A binder for this site on pyridoxamine 5'-phosphate oxidase from Methanomethylovorans faces a mixed surface. Aliphatic and aromatic side chains, which favor burial, lie beside hydroxyl groups, basic residues and stretches of backbone, which need new partners if they give up their water.

The target's sequence is: MHEHEKEIEDLIGSIMAAELLAVLATKAPEYPYTNLVAFAATEDLKRLLFVTTRSTRKYLYLISDNRASLLIDNRSNSFIDFRDAVAINATGRVREADRENYSRLGDIYLRKHPYLRGFFSSDSSALMCMDVEKYIIVRDFQNVVELDM

The starting design is an 81-residue minibinder: MKLNYKPTNEDVKEAIKELGENLKSYEIGDKIVVYSEEKEKLVAFDAETEKIVAEIDEVSKSGMGNMSDKQFYFILYAFFV

The two are predicted to dock like this:
């Protein structure tokens, strides 16, 4: 029981460390809006981080309604994905990191993406943080696991 | 190399002038991004309204792994769209 849950958490952690981009889905006025973000996860997997300028559609939609999802996967766009690919959907609420946590969370983000320091440091940029409420993991084709955070 | 885009807004013109010469421009969704490799700085503005939305320092393509223009375009897209 606990070994299975730890195995799933280890799988999530390894994929979150290895993959650089996630698909962000936000609540736009008429239809869902999706886009790519460079993301990082906290070690406990309770928070997902990304940086955006404040003039983007994703930022404006998140200000209007902060409920969102992030999809991370390791697919290679080949037929073997049907067996080997893992997809992770994280749902939660996204807001700009608190002033008290901004430096600490920023260090986590920049450790994964050191080449994005200029973008992170800009006054026009916001470090966004999802407080993850749930992970839904799909692996081995039809194996679906849900993990509440 | 000259810019393909000719802004009309005076604030944008001045920001681009301050970047200097040999600039590259990128159309990124609804934004125009003008980049100086020499100064390692970019200015971004809304293509339709010409409102400046970002001025970003310390943008080095060599510090980003010597990436091509295509790879750089993708990073700009992730940040501005």

All structures and effects on binding described here are computed predictions, not laboratory measurements.

In the starting model, the binder's Leu42, Ile56, Val59, Met64, Ile75, Leu76 and Phe79 gather around the target's Phe119. The end of the binder's second helix forms backbone hydrogen bonds to the target's Thr53 and Lys58, while its second and fourth strands meet the target's Ser55. Each design is made from the best design so far and compared with it, and mutations are carried forward only where stated.

The first design has serine in place of Asp57, a fourth-strand residue that only grazes the target's Gly118. Affinity is expected to stay about the same. Serine makes an equally marginal contact, suggesting that the carboxylate contributes little.

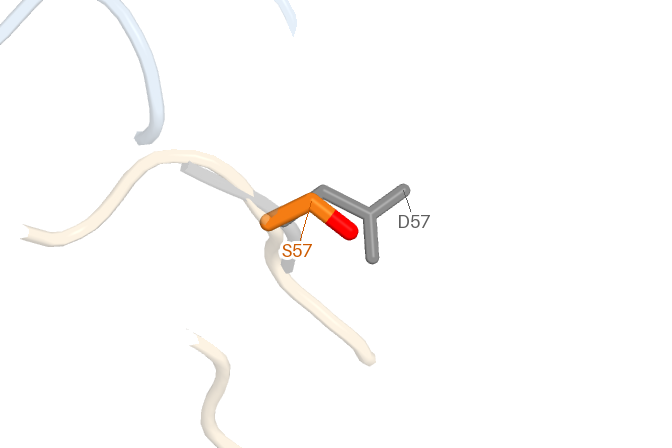
Serine in place of Asp57, with the old side chain gray and the new one orange; target residues, blue in close-ups, are too distant to appear here. These views use one predicted model apiece and draw its polar contacts as dashes; the text counts only contacts that most of the models share.

Next comes methionine in place of Ala78, in the second helix, where alanine offers only a backbone hydrogen bond to the target's Lys58. This mutation is expected to enhance affinity greatly, and it is carried forward. Methionine keeps the bond and lies against the target's Leu21, Leu36 and Val37. Elsewhere, the binder's Val53 gains a backbone hydrogen bond to the target's Ser124, and the binder's Val81 loses one to the target's Tyr33. The likely source of the gain is that a long, flexible side chain buries a nonpolar patch beyond the reach of alanine's methyl group.

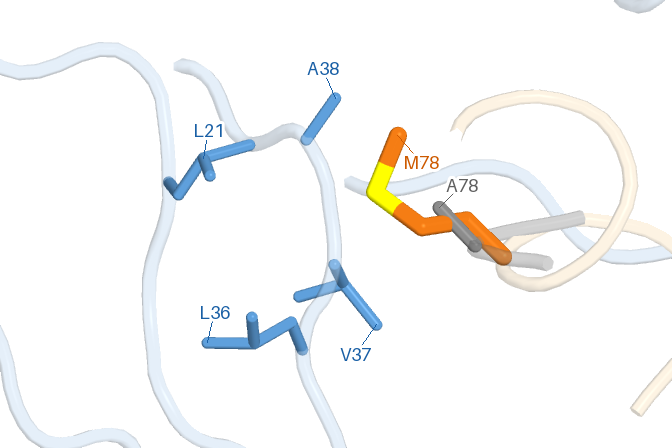
Methionine in place of Ala78, with the target's Leu21, Leu36, Val37 and Ala38.

One design combines alanine in place of Glu55, glycine in place of Glu58, methionine in place of Leu76 and tryptophan in place of Phe79. Glu55 brushes the target's Ser122 and Ser124, and Glu58 its Arg117 and Gly118. Leu76 rests on the target's Phe119, while Phe79 contacts its Val51, Leu116 and Phe119. Together the mutations are expected to reduce affinity. Ala55 gains a backbone hydrogen bond to the target's Ser122, but the tryptophan loses Val51, and binder positions 42 and 76 disengage from Phe119. Looser packing around that ring is a plausible cause, though no single mutation can be blamed.

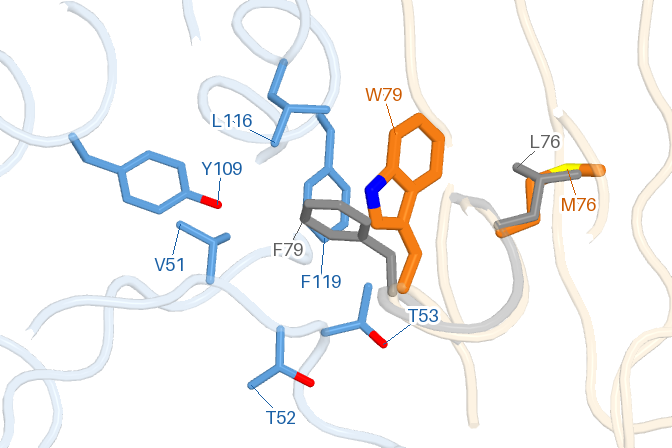
Tryptophan in place of Phe79 and methionine in place of Leu76, with target residues including Val51, Leu116 and Phe119.

Another has methionine in place of Leu42, histidine in place of Phe79, methionine in place of Phe80 and isoleucine in place of Val81. Leu42 and Phe79 share the target's Phe119, Phe80 leans on its Thr53, and Val81 pairs with the backbone of its Arg57. A reduction in affinity is expected. Met42 and His79 keep their predecessors' partners, Met80 makes only glancing contacts, and the backbone of Ile81 bonds to the target's Lys58. Placing a polar imidazole among nonpolar side chains may be costly, but its effect is not isolated.

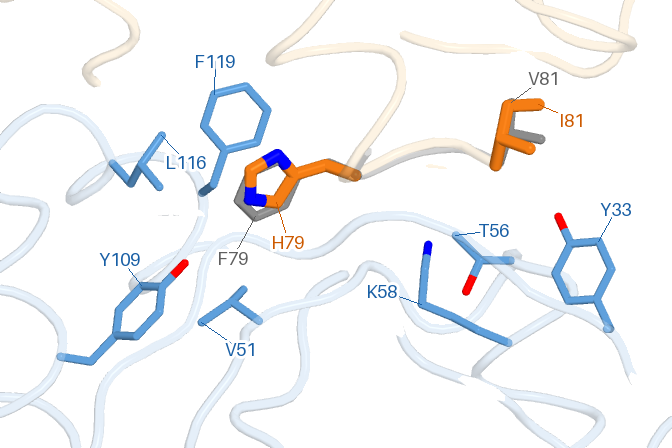
Histidine in place of Phe79 and isoleucine in place of Val81, with target residues including Val51, Lys58 and Phe119.

Glutamine in place of Glu58 removes a charge from a binder loop that skims the target's Arg117 and Gly118. No appreciable change in affinity is expected. Glutamine touches both just as lightly, so the glutamate probably gains little from the nearby arginine.

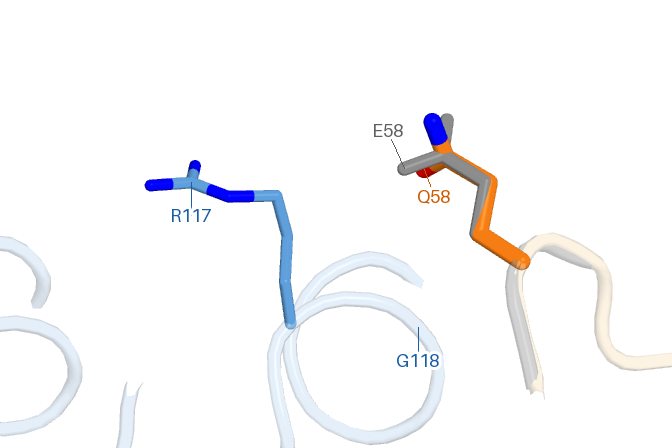
Glutamine in place of Glu58, beside the target's Arg117 and Gly118.

The second helix then receives methionine in place of Phe74, methionine in place of Ile75, alanine in place of Leu76 and phenylalanine in place of Met78. Phe74 and Met78 cover the target's Leu21 and Leu36, with Met78 also reaching its Val37, while Ile75 and Leu76 meet its Phe119. This combination is expected to reduce affinity sharply. Met74 and Ala76 have no lasting contact, and Phe78 misses Val37, although Met75 touches the target's Leu116 and Phe119. Thinning both hydrophobic patches at once could account for so large a loss.

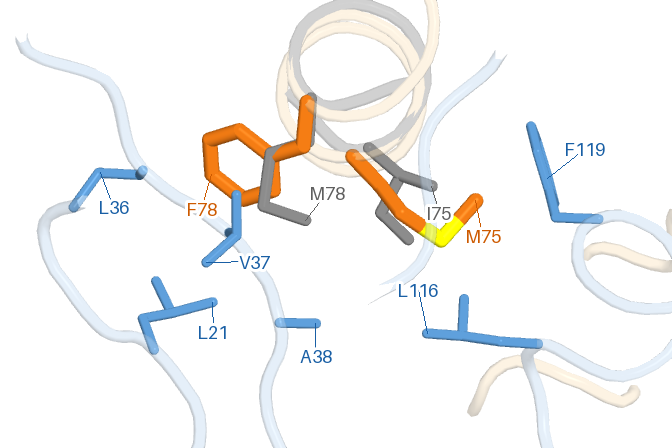
Phenylalanine in place of Met78 and methionine in place of Ile75, with target residues including Leu21, Leu36, Val37 and Phe119.

The next design carries phenylalanine in place of Leu42, aspartate in place of Glu55, alanine in place of Leu76 and tryptophan in place of Phe79. The three original hydrophobic residues all touch the target's Phe119, and Glu55 lies at the edge of its Ser122 and Ser124. Affinity is expected to be reduced. Asp55 makes backbone hydrogen bonds to both serines, but binder positions 42, 59 and 76 lose Phe119, and the tryptophan gives up the target's Val51 and Leu116. The added bonds apparently cannot make up for the lost packing.

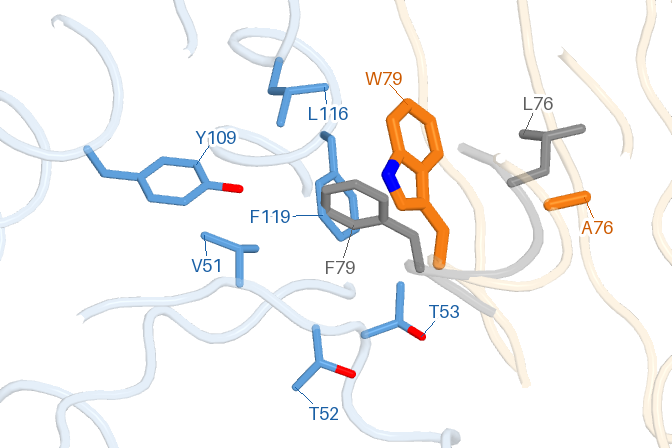
Tryptophan in place of Phe79 and alanine in place of Leu76, with target residues including Val51, Thr53 and Phe119.

Glutamate in place of Ser25 alters a first-strand position with no stable target contact. It is expected to leave affinity essentially unchanged. The glutamate finds no partner either, presumably because it lies outside the interface.

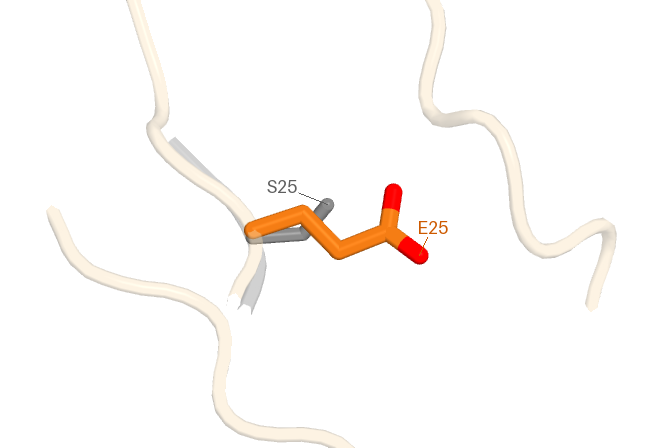
Glutamate in place of Ser25, with no target residue near enough to draw.

Tyrosine in place of Lys31 is tried together with glutamine in place of Ala54, methionine in place of Glu55 and lysine in place of Glu58. Lys31 donates a hydrogen bond to the backbone of the target's Ser55, and the others lightly touch the target between Arg117 and Ser124. The expected result is a large reduction in affinity. Gln54 now meets the target's Thr53 and Ser124, and the new lysine pairs with the backbone of its Gly118. However, the bond to Ser55 disappears, and the binder's Val53 and Phe80 lose their packing. Disruption around the target's Ser55 may outweigh the gains.

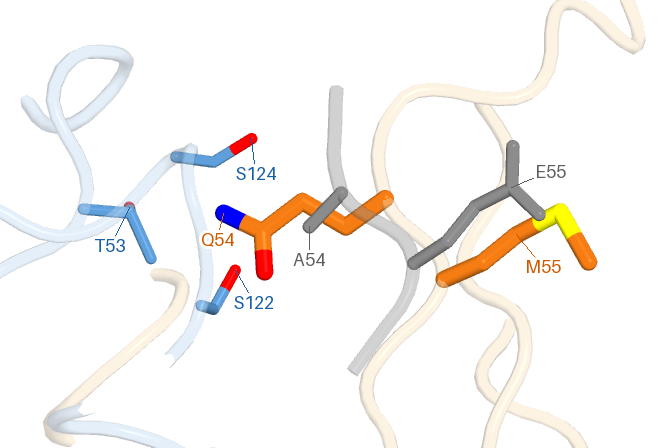
Glutamine in place of Ala54 and methionine in place of Glu55, with the target's Thr53, Ser122 and Ser124.

Glutamate in place of Gly63 adds a side chain to a binder loop residue that has no regular partner on the target. Expected affinity is about the same. The glutamate just reaches the target's Tyr115, probably too lightly to matter.

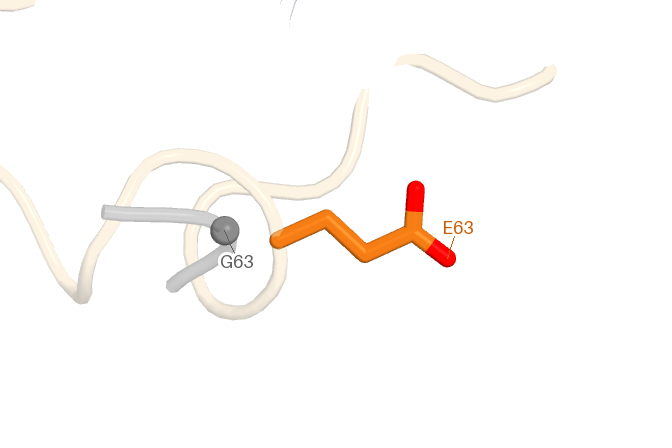
Glutamate in place of Gly63, with no target residue within drawing distance.

Valine in place of Lys31, in the second strand, removes the amine that bonds to the backbone of the target's Ser55. The mutation is expected to reduce affinity. Valine makes no sustained contact, and a new salt bridge between the binder's Asp30 and the target's Arg57 does not compensate. Lysine's reach, its charge or both seem to be useful here.

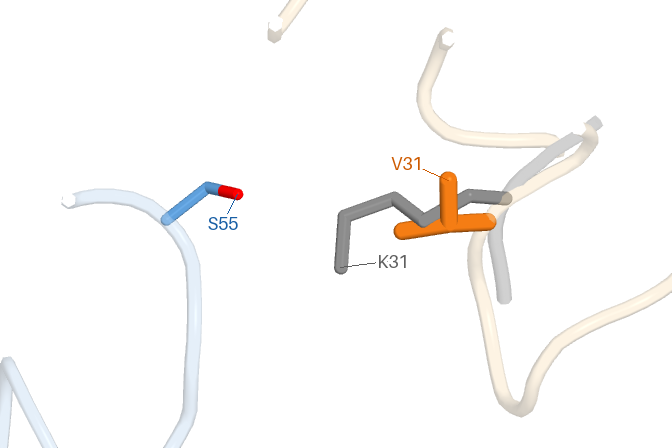
Valine in place of Lys31, with the target's Ser55.

With leucine in place of Phe74, the second helix gives up a ring that lies on the target's Leu21 and Leu36. Affinity is expected to hold roughly level. Leucine only grazes the pair, which suggests that close packing from this position is dispensable, perhaps because the binder's Met78 covers the same residues.

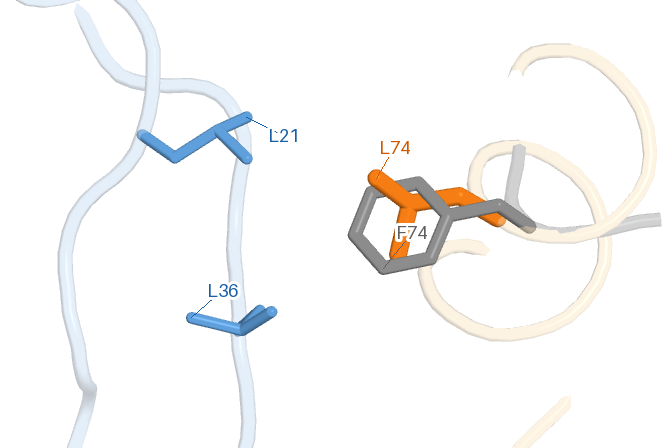
Leucine in place of Phe74, beside the target's Leu21 and Leu36.

Valine in place of Phe79 shortens the side chain that contacts the target's Val51, Leu116 and Phe119. Reduced affinity is expected. Valine retains Phe119 and the backbone hydrogen bonds to the target's Thr53, but reaches neither Val51 nor Leu116; the binder's Ile75 meanwhile picks up the target's Tyr115. Valine is probably too short to fill this space, and its beta branching is also poorly suited to a helix.

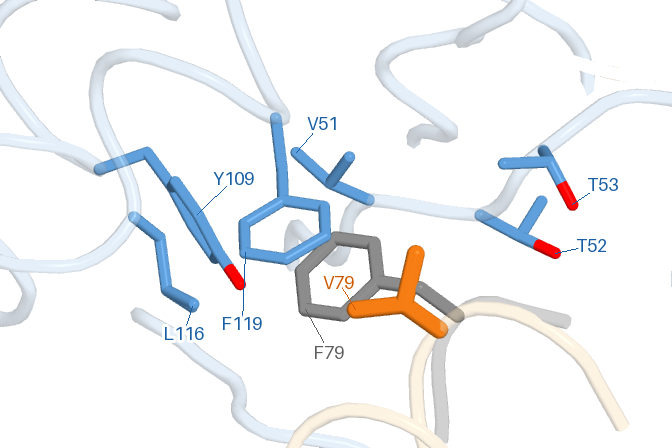
Valine in place of Phe79, with target residues including Val51, Thr53, Leu116 and Phe119.

At the neighboring position, threonine in place of Phe80 exchanges a ring resting on the target's Thr53 for a small polar group. This is expected to have little effect on affinity. Threonine skims the target's Thr53, Ser55 and Thr56, while the binder's Glu55 and Met64 gain contacts with the target's Ser122 and Phe119, respectively. The ring may contribute little, or these adjustments may offset its removal.

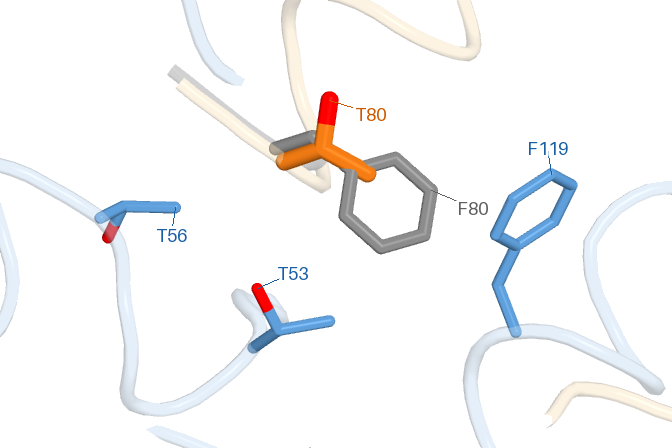
Threonine in place of Phe80, with the target's Thr53, Thr56 and Phe119.

Serine in place of Lys31 puts a short hydroxyl side chain where lysine reaches the backbone of the target's Ser55. This design is expected to have reduced affinity. Serine holds no contact, although the binder's Asp30 pairs with the target's Arg57 and the binder's Val81 bonds to the target's Tyr33. Polarity alone seems an inadequate substitute for lysine.

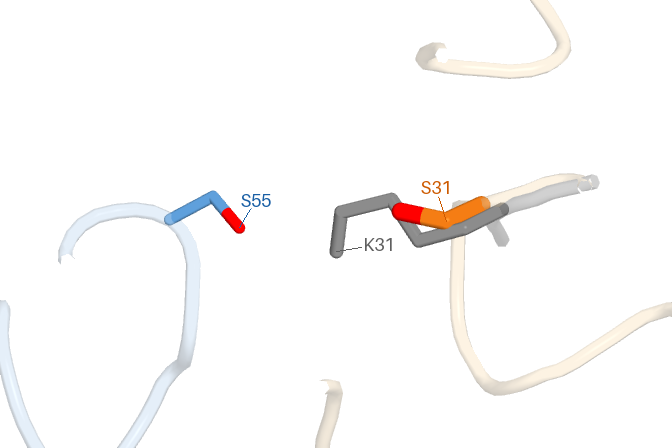
Serine in place of Lys31, with the target's Ser55.

Glutamate in place of Lys31 reverses the charge at that same contact with the target's Ser55 backbone. It is expected to reduce affinity greatly. Yet glutamate makes its own hydrogen bond to Ser55, and the binder's Val81 gains one to the target's Tyr33, so the contacts do not explain the size of the loss. A carboxylate cannot donate to a backbone carbonyl as lysine can, and negative charge may itself be unfavorable here.

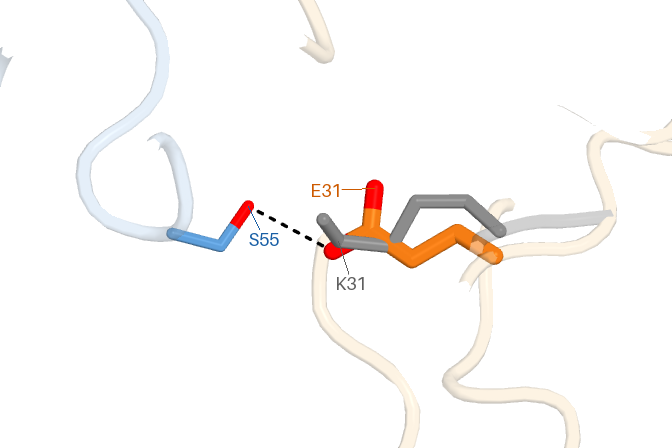
Glutamate in place of Lys31, with the target's Ser55.

Another combination has valine in place of Ile56, glutamate in place of Gly63, lysine in place of Tyr73 and leucine in place of Phe79. Ile56 sits against the target's Gly118, Phe119 and Ser122, and Phe79 against its Val51, Leu116 and Phe119; Gly63 and Tyr73 have no persistent contacts. These mutations are expected to enhance affinity, and all four are carried forward.

Val56 keeps the same partners, Lys73 stays clear of the target, and Glu63 now lies against the target's Pro114 and Tyr115. Leu79 loses Leu116 but, unlike valine at this position, retains Val51 alongside Phe119 and the backbone bonds to the target's Thr53. The binder's Ile75 moves from Phe119 to Tyr115, and its Phe80 gains Phe119. Broader coverage of the target's loop may help, but Glu63 alone makes little difference, so the credit belongs to the combination.

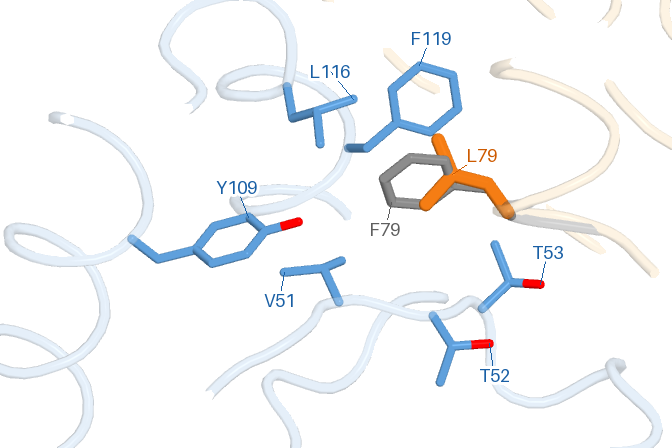
Leucine in place of Phe79, with target residues including Val51, Thr53, Leu116 and Phe119.

Valine in place of Lys31 is then tried in this new background, where the lysine only brushes the target's Ser55. Once more, it is expected to reduce affinity. Valine has no stable contact, and the binder's Glu63 loses the target's Pro114. Because there is no firm hydrogen bond to break this time, that bond is unlikely to be the whole reason lysine is preferred; its charge may matter too.

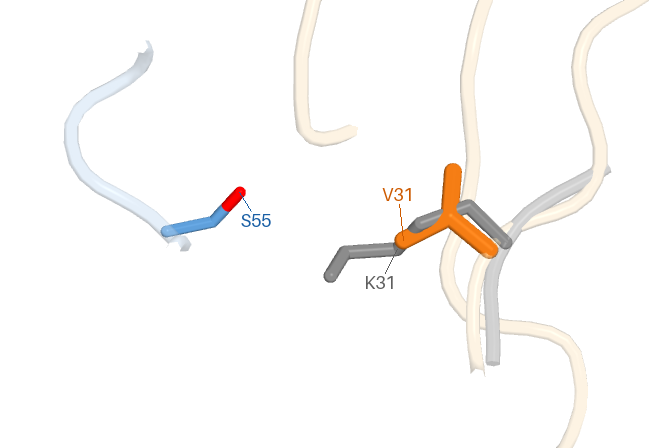
Valine in place of Lys31, shown with the target's Ser55.

The best design overall has valine in place of Ile56, glutamate in place of Gly63, lysine in place of Tyr73, methionine in place of Ala78 and leucine in place of Phe79. Together these are expected to enhance affinity greatly over the start, and the interface is modelled with confidence.

Its sequence is: MKLNYKPTNEDVKEAIKELGENLKSYEIGDKIVVYSEEKEKLVAFDAETEKIVAEVDEVSKSEMGNMSDKQFKFILYMLFV

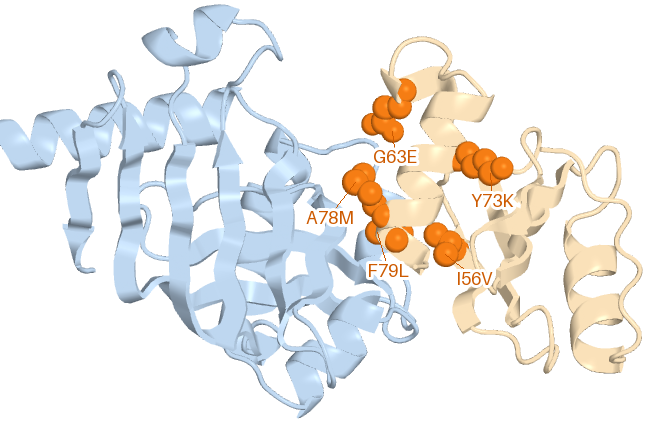
The whole final complex, with the target pale blue, the binder pale orange and the side chains that differ from the start as orange spheres.

The predictions favor a binder that covers two hydrophobic patches. The target's Leu21, Leu36 and Val37 call for a long, flexible nonpolar side chain at binder position 78, where methionine gives the clearest single gain. The target's Phe119 is best surrounded by aliphatic residues at binder positions 42, 56, 59 and 76, with leucine or phenylalanine at 79 extending to the target's Val51. Backbone hydrogen bonds from the end of the second helix to the target's Thr53 and Lys58 accompany this packing, and lysine is preferred at binder position 31.

Binder positions 25, 57, 58, 63, 74 and 80 tolerate the single mutations tried. The predictions disfavor short or acidic residues at 31 and valine at 79. Less certainly, since they appear only in combinations, they also argue against tryptophan or histidine at 79, phenylalanine at 78, and replacements of the binder's Leu42 or Leu76 that lose hold of the target's Phe119.